Designing a minibinder for an Endozoicomonas nucleotidyltransferase family protein

The target is a nucleotidyltransferase family protein from an unclassified Endozoicomonas, and the sequence may cover just one domain.

Target sequence: MPKLTMNELREYRVSIIRIVESYHCSNPGVFGSLARNGYIDEGNDIDILVESTDQTTLFDIGNIECDLKDLLNIPVDVVARESIYEPYRKQIEQDIRVL

Starting minibinder: MARLRRARSPEEAAREVKRLARSALRVLKRFIKRNKDGDGEYLERFLKRSLEAAAELLEEFGNEELEELYKRLLKIYQEVKRRNRRRRRRRRRR

Modelled complex:
């Protein structure tokens, strides 16, 4: 049985957006194995893409990851859209699922 | 940050600073691994802002783990800055 499905994650949408927006980021999306497969298994992290601003720092990203871990009880990797190496951006954008 | 400002005691503040520093170190390691060849100009600006934020936290709270984070950030920021300078020079020579 999977640890989390995409549909289950979407039930937290309002809380996830509120957390992300409280730390100088916006527009959270899902990528990676959860987006590709619709679920993740034990040992996988949730991959969340966010848009950053010119005020966003390392501590904002860390706080989002901590708060999402507390909310979901699953480790979360948060990536700023603006930090993605351009040649890989197309692949990530093809995988992104809107919350 | 918001959590640090809400701390009611020196012990609570110390726990939150430690948690924040550990989280930031984890994010930094992953950020570098995942984005080593990413947008160099964005990376430089992000690291600079993060370094400034770390310095402010160190002045206010003082913490061994924040000092470690600051030293790592500074080293990485300087490396990225050097790399970006080299890339700009190559573009101008063309």
């Amino acid at each position: 049985m999977p640890k989390l499905t995409m549909n289950e994650l979407r039930e937290y949408r309002v809380s996830i957006i509120r957390i992300v927006e409280s730390y100088h980021c916006s527009n959270p999306g899902v990528f990676g194995s959860l987006a590709r497969n619709g679920y993740i298994d034990e040992g996988n992290d949730i991959d969340i893409l966010v848009e950053s601003t010119d005020q966003t720092t390392l501590f904002d990203i860390g706080n989002i990851e901590c708060d999402l871990k507390d909310l979901l009880n699953i480790p979360v990797d948060v990536v700023a859209r603006e930090s993605i190496y351009e040649p890989y951006r197309k692949q990530i954008e093809q995988d992104i699922r809107v919350l | 940050m918001a959590r640090l400002r809400r701390a009611r005691s020196p012990e609570e503040a110390a726990r939150e600073v430690k948690r924040l520093a550990r989280s930031a170190l984890r994010v930094l390691k992953r950020f570098i691994k995942r984005n080593k060849d990413g947008d160099g100009e964005y990376l430089e600006r992000f690291l600079k802002r993060s370094l400034e934020a770390a310095a402010e936290l160190l002045e206010e709270f003082g913490n061994e783990e924040l000092e470690e984070l600051y030293k790592r950030l500074l080293k990485i920021y300087q490396e990225v800055k050097r790399r970006n300078r080299r890339r700009r020079r190559r573009r101008r020579r063309r």

Every structure and every effect on binding described here is computed, not measured.

1. Does S50→Y hurt or help binding to the target? Prediction: it hurts badly. Binder S50 sits on helix 3, where it touches target L58 and hydrogen-bonds to its backbone. The mutant has no reliable bound pose, probably because a tyrosine ring cannot fit so close to the target's main chain. The starting sequence remains the working design.

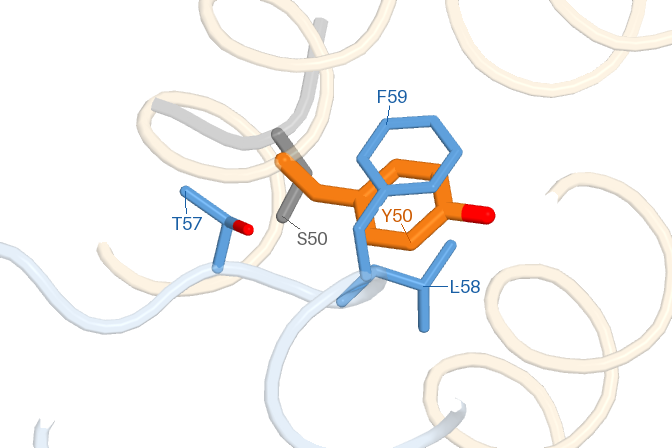
S50→Y laid onto the earlier pose near target T57, L58 and F59, with the old side chain gray, the new one orange and the target's residues blue. Dashes in these pictures mark polar contacts in a single prediction; the description keeps to bonds found in a majority of the models.

2. If the binder carried L28→F, R30→N and Y42→N, would it bind more strongly? Prediction: no, binding stays about the same. On helix 2, F28 still rests against target L58, while N30 gives up the salt bridges to target E65 and D77. On helix 3, N42 loses tyrosine's contacts with target S52, E82 and S83. New contacts from binder R3 and L20, around target G62 and N63, may compensate. The substitutions are not kept.

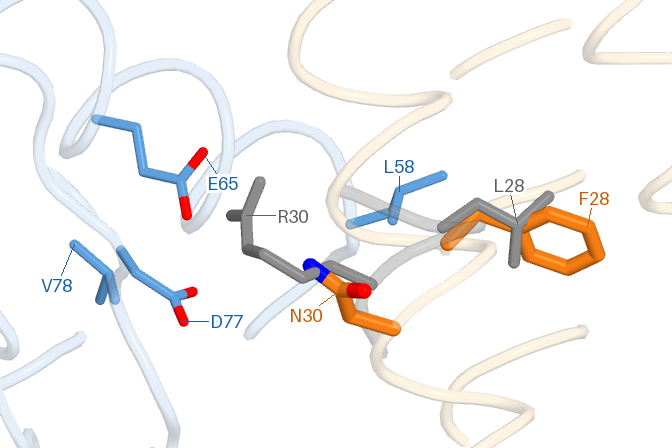
R30→N and L28→F beside target L58, E65, D77 and V78.

3. Is binding worse or better with V27→H, L28→F and R30→F? Prediction: much worse. No dependable pose emerges. Histidine puts a polar ring where valine meets target L58 and I61, and F30 cannot pair with target E65 or D77. Since mutant 2 tolerates F28, suspicion falls on the other two substitutions, though neither is isolated.

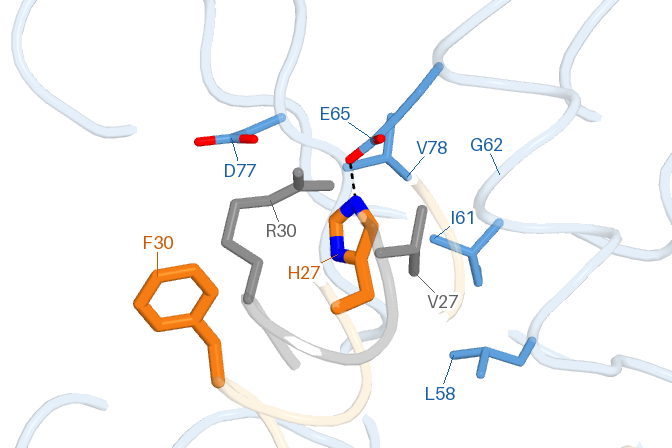
V27→H and R30→F with target L58, I61, G62, E65, D77 and V78.

4. Should we expect G38→L to boost binding? Prediction: yes, a boost is likely. G38, in the binder loop between helices 2 and 3, only grazes target Y85. Leucine makes no lasting target contact, and binder R34 loses touch with target V79, so the contacts don't explain the gain. Replacing a flexible glycine may steady the loop. This mutant becomes the working design.

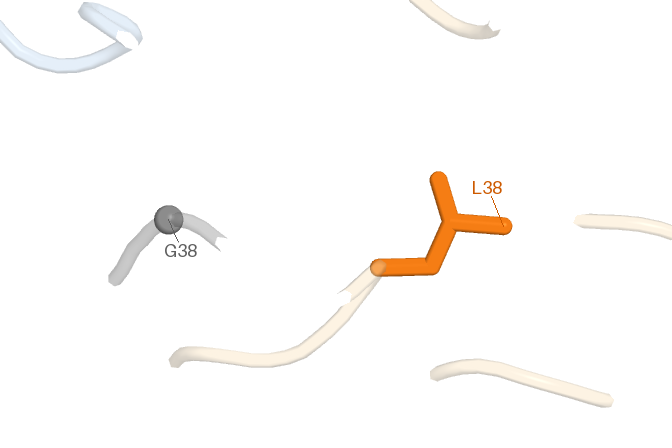
G38→L with the old binder laid onto the new pose and no target residue near enough to draw.

5. What do F46→L, R49→L and L69→S do to affinity? Prediction: they lower it sharply. Binder F46 normally covers target T56, T57 and L58, R49 hydrogen-bonds to the backbone of the same target loop, and L69 reaches from helix 4 to target F59. The mutant shrinks two hydrophobic side chains, removes a hydrogen-bond donor and finds no convincing pose. Any of these changes could be responsible.

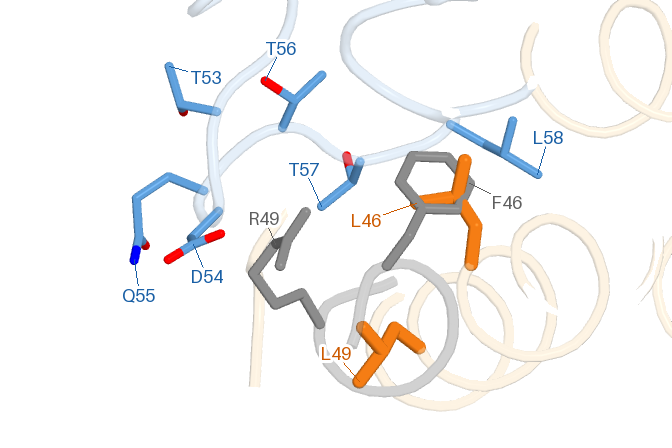
R49→L and F46→L along target residues T53 to L58.

6. Does Y42→F hurt or help? Prediction: it hurts. Removing the hydroxyl costs the hydrogen bond to target S52, and the ring keeps target E82 but loses S83. The hydroxyl seems to help seat the ring. Still, mutant 2 manages without tyrosine, so its value may depend on the rest of the binder.

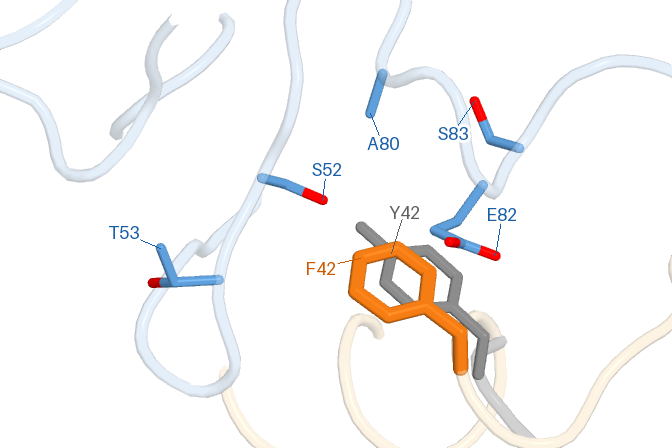
Y42→F near target S52, T53, A80, E82 and S83.

7. Would R26→A, V27→I and A53→R strengthen binding? Prediction: no, they would weaken it. I27 adds target G62 and E65 to valine's contacts, and R53 still touches target F59. However, A26 cannot form the salt bridge to target E65, and binder S23 and R30 lose packing against target G62 and D77. The missing charge pair is a plausible cause, but the three effects can't be separated.

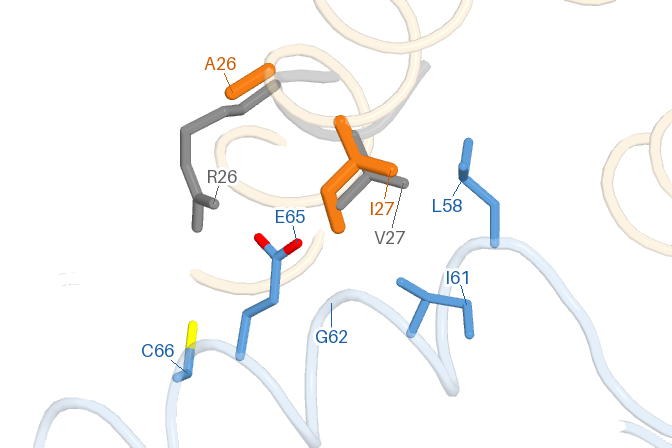
V27→I and R26→A facing target L58, I61, G62, E65 and C66.

8. Is binding worse or better with V27→Y? Prediction: worse. Tyrosine keeps target L58 and I61 and adds a hydrogen bond to target S83, while binder R19 and L20 also gain contacts. Those additions don't explain a decline. Perhaps the site suits a compact side chain, which would fit the results for the mutants carrying H27 and I27.

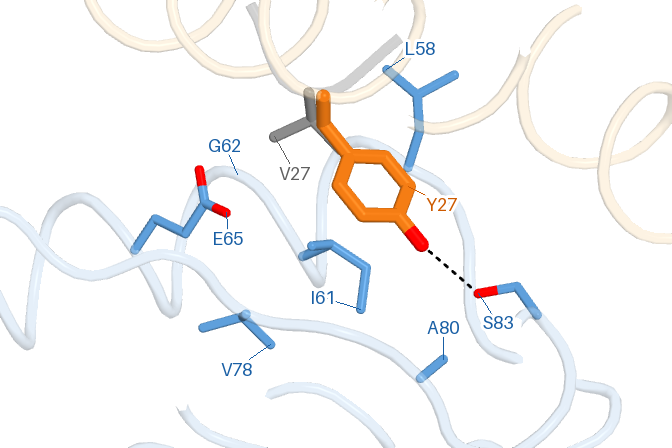
V27→Y among target L58, I61, G62, E65, V78, A80 and S83.

9. Should we expect a boost from R30→K, D37→R and E68→R? Prediction: yes, expect tighter binding. K30 retains the salt bridges to target E65 and D77, though it drops arginine's hydrogen bond to the target V78 backbone. In the loop, R37 lies against target Y85, which aspartate only brushes. R68, on helix 4, has no stable target contact. The closer loop contact or the extra positive charge near an acidic surface could help, but no single substitution can claim the credit. All three enter the working design.

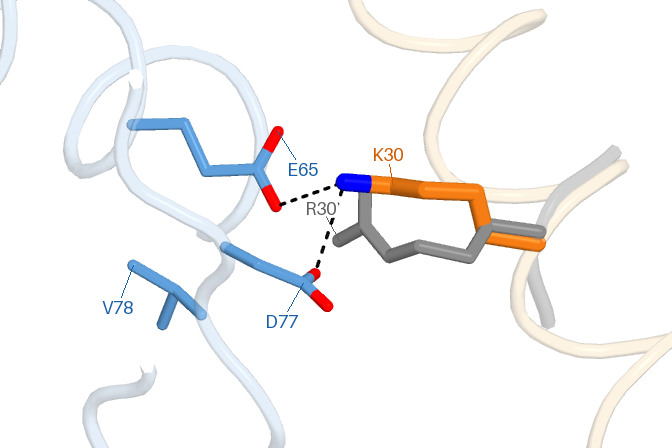
R30→K beside target E65, D77 and V78.

10. What does D39→N do to affinity? Prediction: it raises it. Binder D39 has no consistent partner, whereas N39 settles against target S83 and forms a backbone-to-backbone hydrogen bond with it. Binder R37 gains a similar bond with target Y85 and touches Y88, although binder F31 leaves target S83. Removing a negative charge near target E82 may let the loop lie closer. N39 joins the working design.

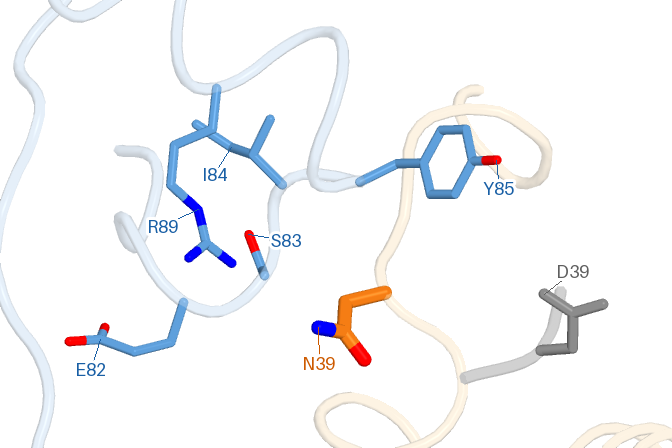
D39→N with the old binder laid onto the new pose, near target E82, S83, I84, Y85 and R89.

11. Do S23→L, Y42→V and N84→V hurt or help? Prediction: they hurt a great deal. On helix 2, L23 extends beyond target G62 to N63 and C66. V42 still touches target E82 and S83 but cannot hydrogen-bond to S52, and position 84 stays off the interface. Binder L20 and L66 lose target F59, and binder F46 loses target I61, suggesting a disturbed hydrophobic core at the interface.

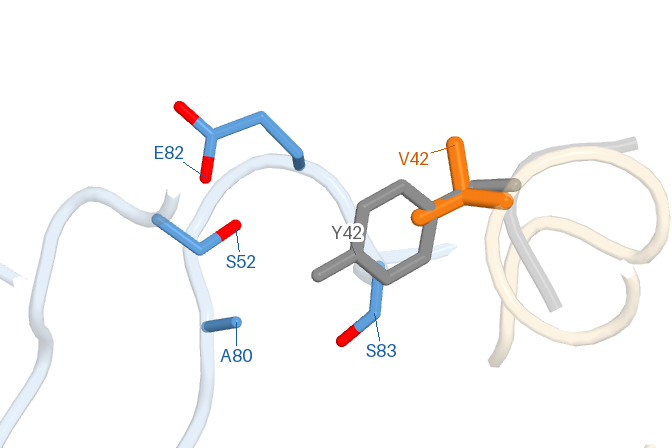
Y42→V, from the triple mutant, with target S52, A80, E82 and S83.

12. If the binder carried only Y42→V, would binding get stronger? Prediction: no, it would weaken greatly. Valine touches only target E82, and binder R37 loses target Y85 and Y88. Binder R19 and F31 pick up some packing, evidently too little to compensate. In this background tyrosine may help position the nearby loop, and its loss could be enough to account for mutant 11.

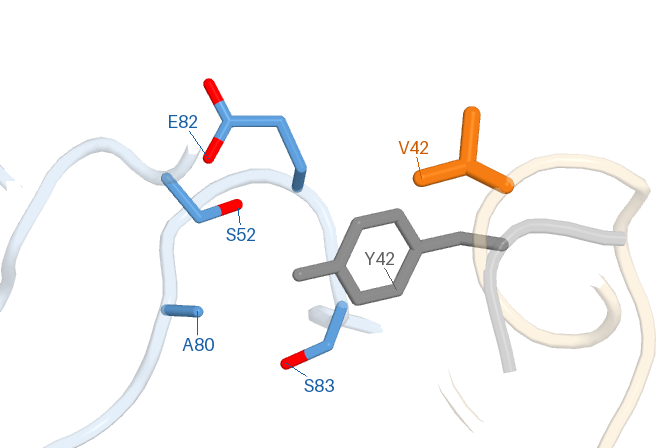
Y42→V alone, with target S52, A80, E82 and S83.

13. Is binding worse or better with A24→G, R34→Q and A54→V? Prediction: worse. Alanine's methyl group fits against target L58 and F59, while glycine hardly reaches L58 and can also destabilize a helix. Q34 loses the salt bridge to target D77. V54 stays on target F59, but binder L28 and L66 slip off target L58 and F59. Both packing and charge pairing may contribute.

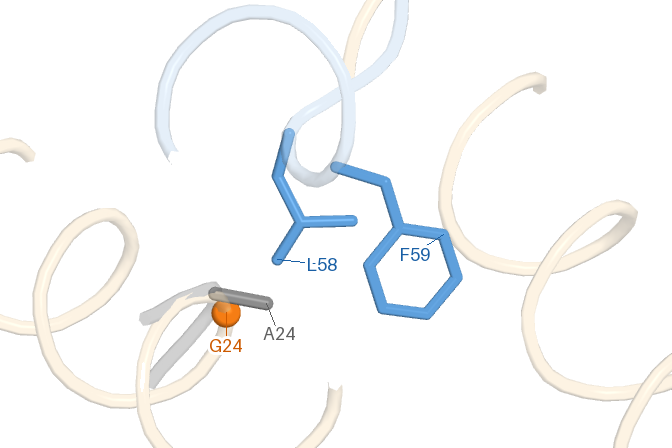
A24→G opposite target L58 and F59.

14. Should we expect K18→R to boost binding? Prediction: no, expect little change. Neither side chain engages the target from this spot on helix 2, and the positive charge is preserved. The working design keeps lysine.

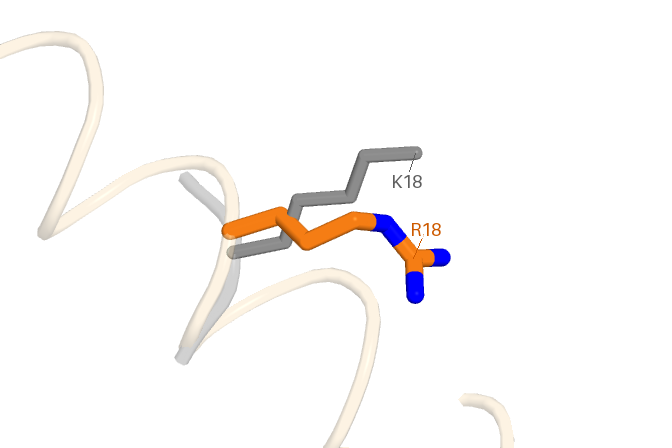
K18→R, with no target residue near enough to draw.

15. What does S50→T do to affinity? Prediction: it lowers it. Threonine keeps the hydrogen bond to the target L58 backbone and adds contact with target F59. Farther away, binder R37 and N39 lose their backbone bonds to target Y85 and S83. Even an extra methyl group may shift the binder, consistent with the crowding suspected for Y50.

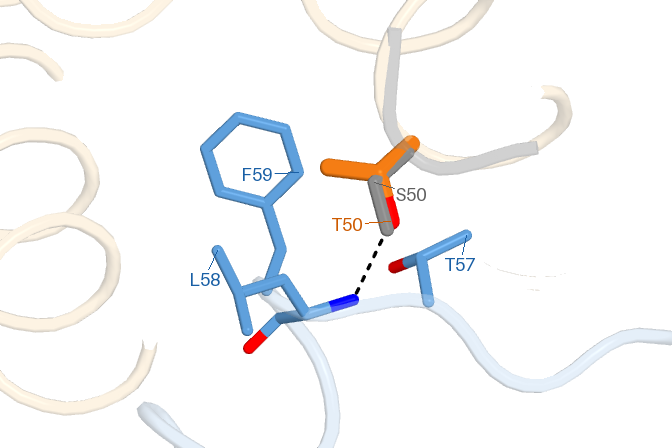
S50→T beside target T57, L58 and F59.

16. Does N39→H hurt or help? Prediction: it hurts severely. Histidine loses hold of target S83, binder R37 lets go of target Y85 and Y88, and binder F46 loses target I61. Binder F31 returns to target S83, apparently a poor exchange. Neither aspartate nor histidine supports the loop's backbone bonds, suggesting that they depend on a small, neutral side chain here.

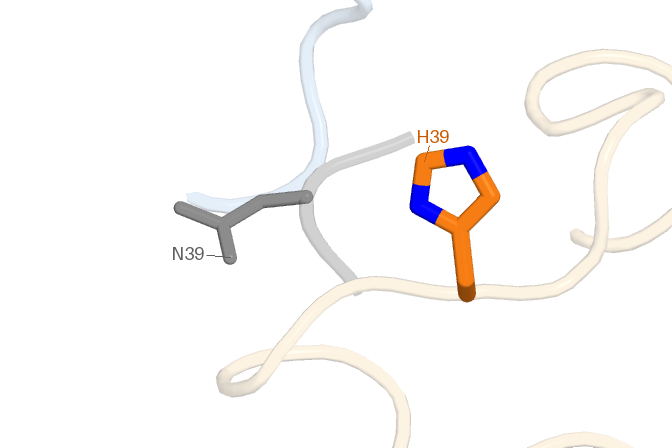
N39→H with the old binder laid onto the new pose and no target residue near enough to draw.

17. With R26→M, would the binder hold the target more tightly? Prediction: no, binding would weaken. Methionine is long but uncharged, so the salt bridge to target E65 disappears with nothing in its place. This single substitution supports the idea that the same loss contributes to mutant 7.

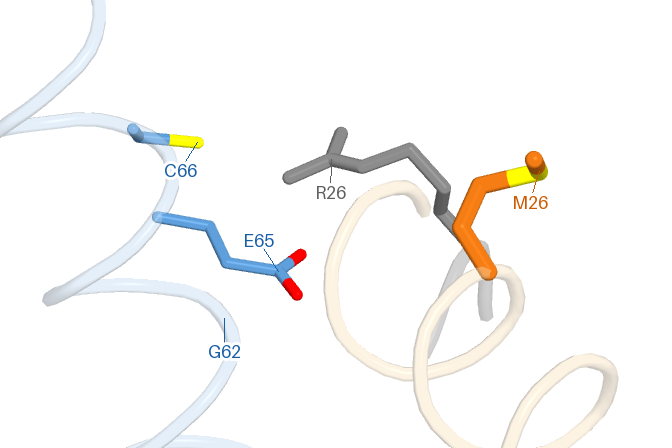
R26→M near target G62, E65 and C66.

18. Is binding worse or better with S23→K, L28→I and R49→K? Prediction: far worse. K23 adds contacts with target N63 and C66, but binder R19 loses its hydrogen bond to target N63, and I28 falls away from target L58. K49 still reaches target Q55 and touches T57, yet lacks arginine's hydrogen bonds to the backbone of target T53, D54 and T56. Lysine's single amino group probably cannot replace that network, though the other substitutions may share the blame.

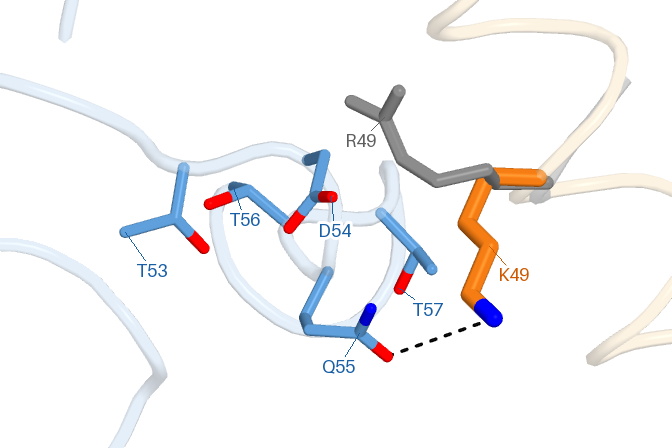
R49→K along target T53, D54, Q55, T56 and T57.

The best design overall is mutant 10, which carries R30→K, D37→R, G38→L, D39→N and E68→R. It has a confidently modelled interface and is predicted to bind far better than the starting sequence.

Final sequence: MARLRRARSPEEAAREVKRLARSALRVLKKFIKRNKRLNGEYLERFLKRSLEAAAELLEEFGNEELERLYKRLLKIYQEVKRRNRRRRRRRRRR

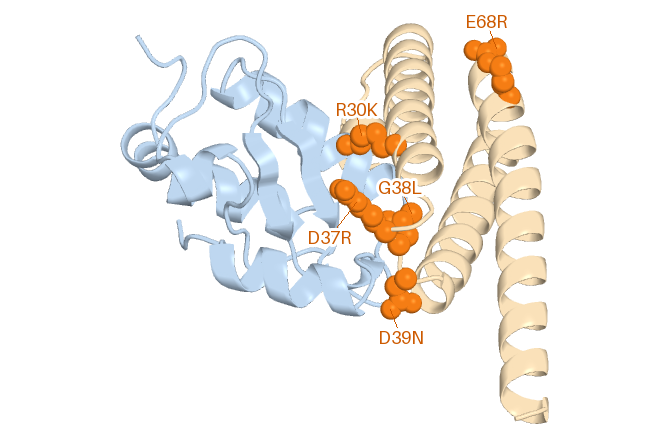
The final complex, with the target pale blue, the binder pale orange and the side chains that differ from the start as orange spheres.

The predictions favor a close hydrophobic fit around target L58, F59 and I61, supplied by binder L20, A24, V27, L28, F46, A53, A54, L57, L66, L69 and L73. Within that patch they prefer valine at 27 and a small serine at 50, hydrogen-bonded to the target L58 backbone. Larger side chains at either position are best avoided, even when they add contacts. Evidence for keeping S23 small comes only from combined substitutions.

Around the patch, the predictions favor positive charges at binder positions 26, 30 and 34 facing target E65 and D77, with the clearest evidence for R26. They also favor Y42 reaching target S52 and, less certainly, arginine at 49 holding the backbone of target T53, D54 and T56. Finally, the binder loop does best with R37, L38 and N39, with R37 and N39 bonding to the backbones of target Y85 and S83. Avoid aspartate or histidine at 39, and phenylalanine or valine at 42.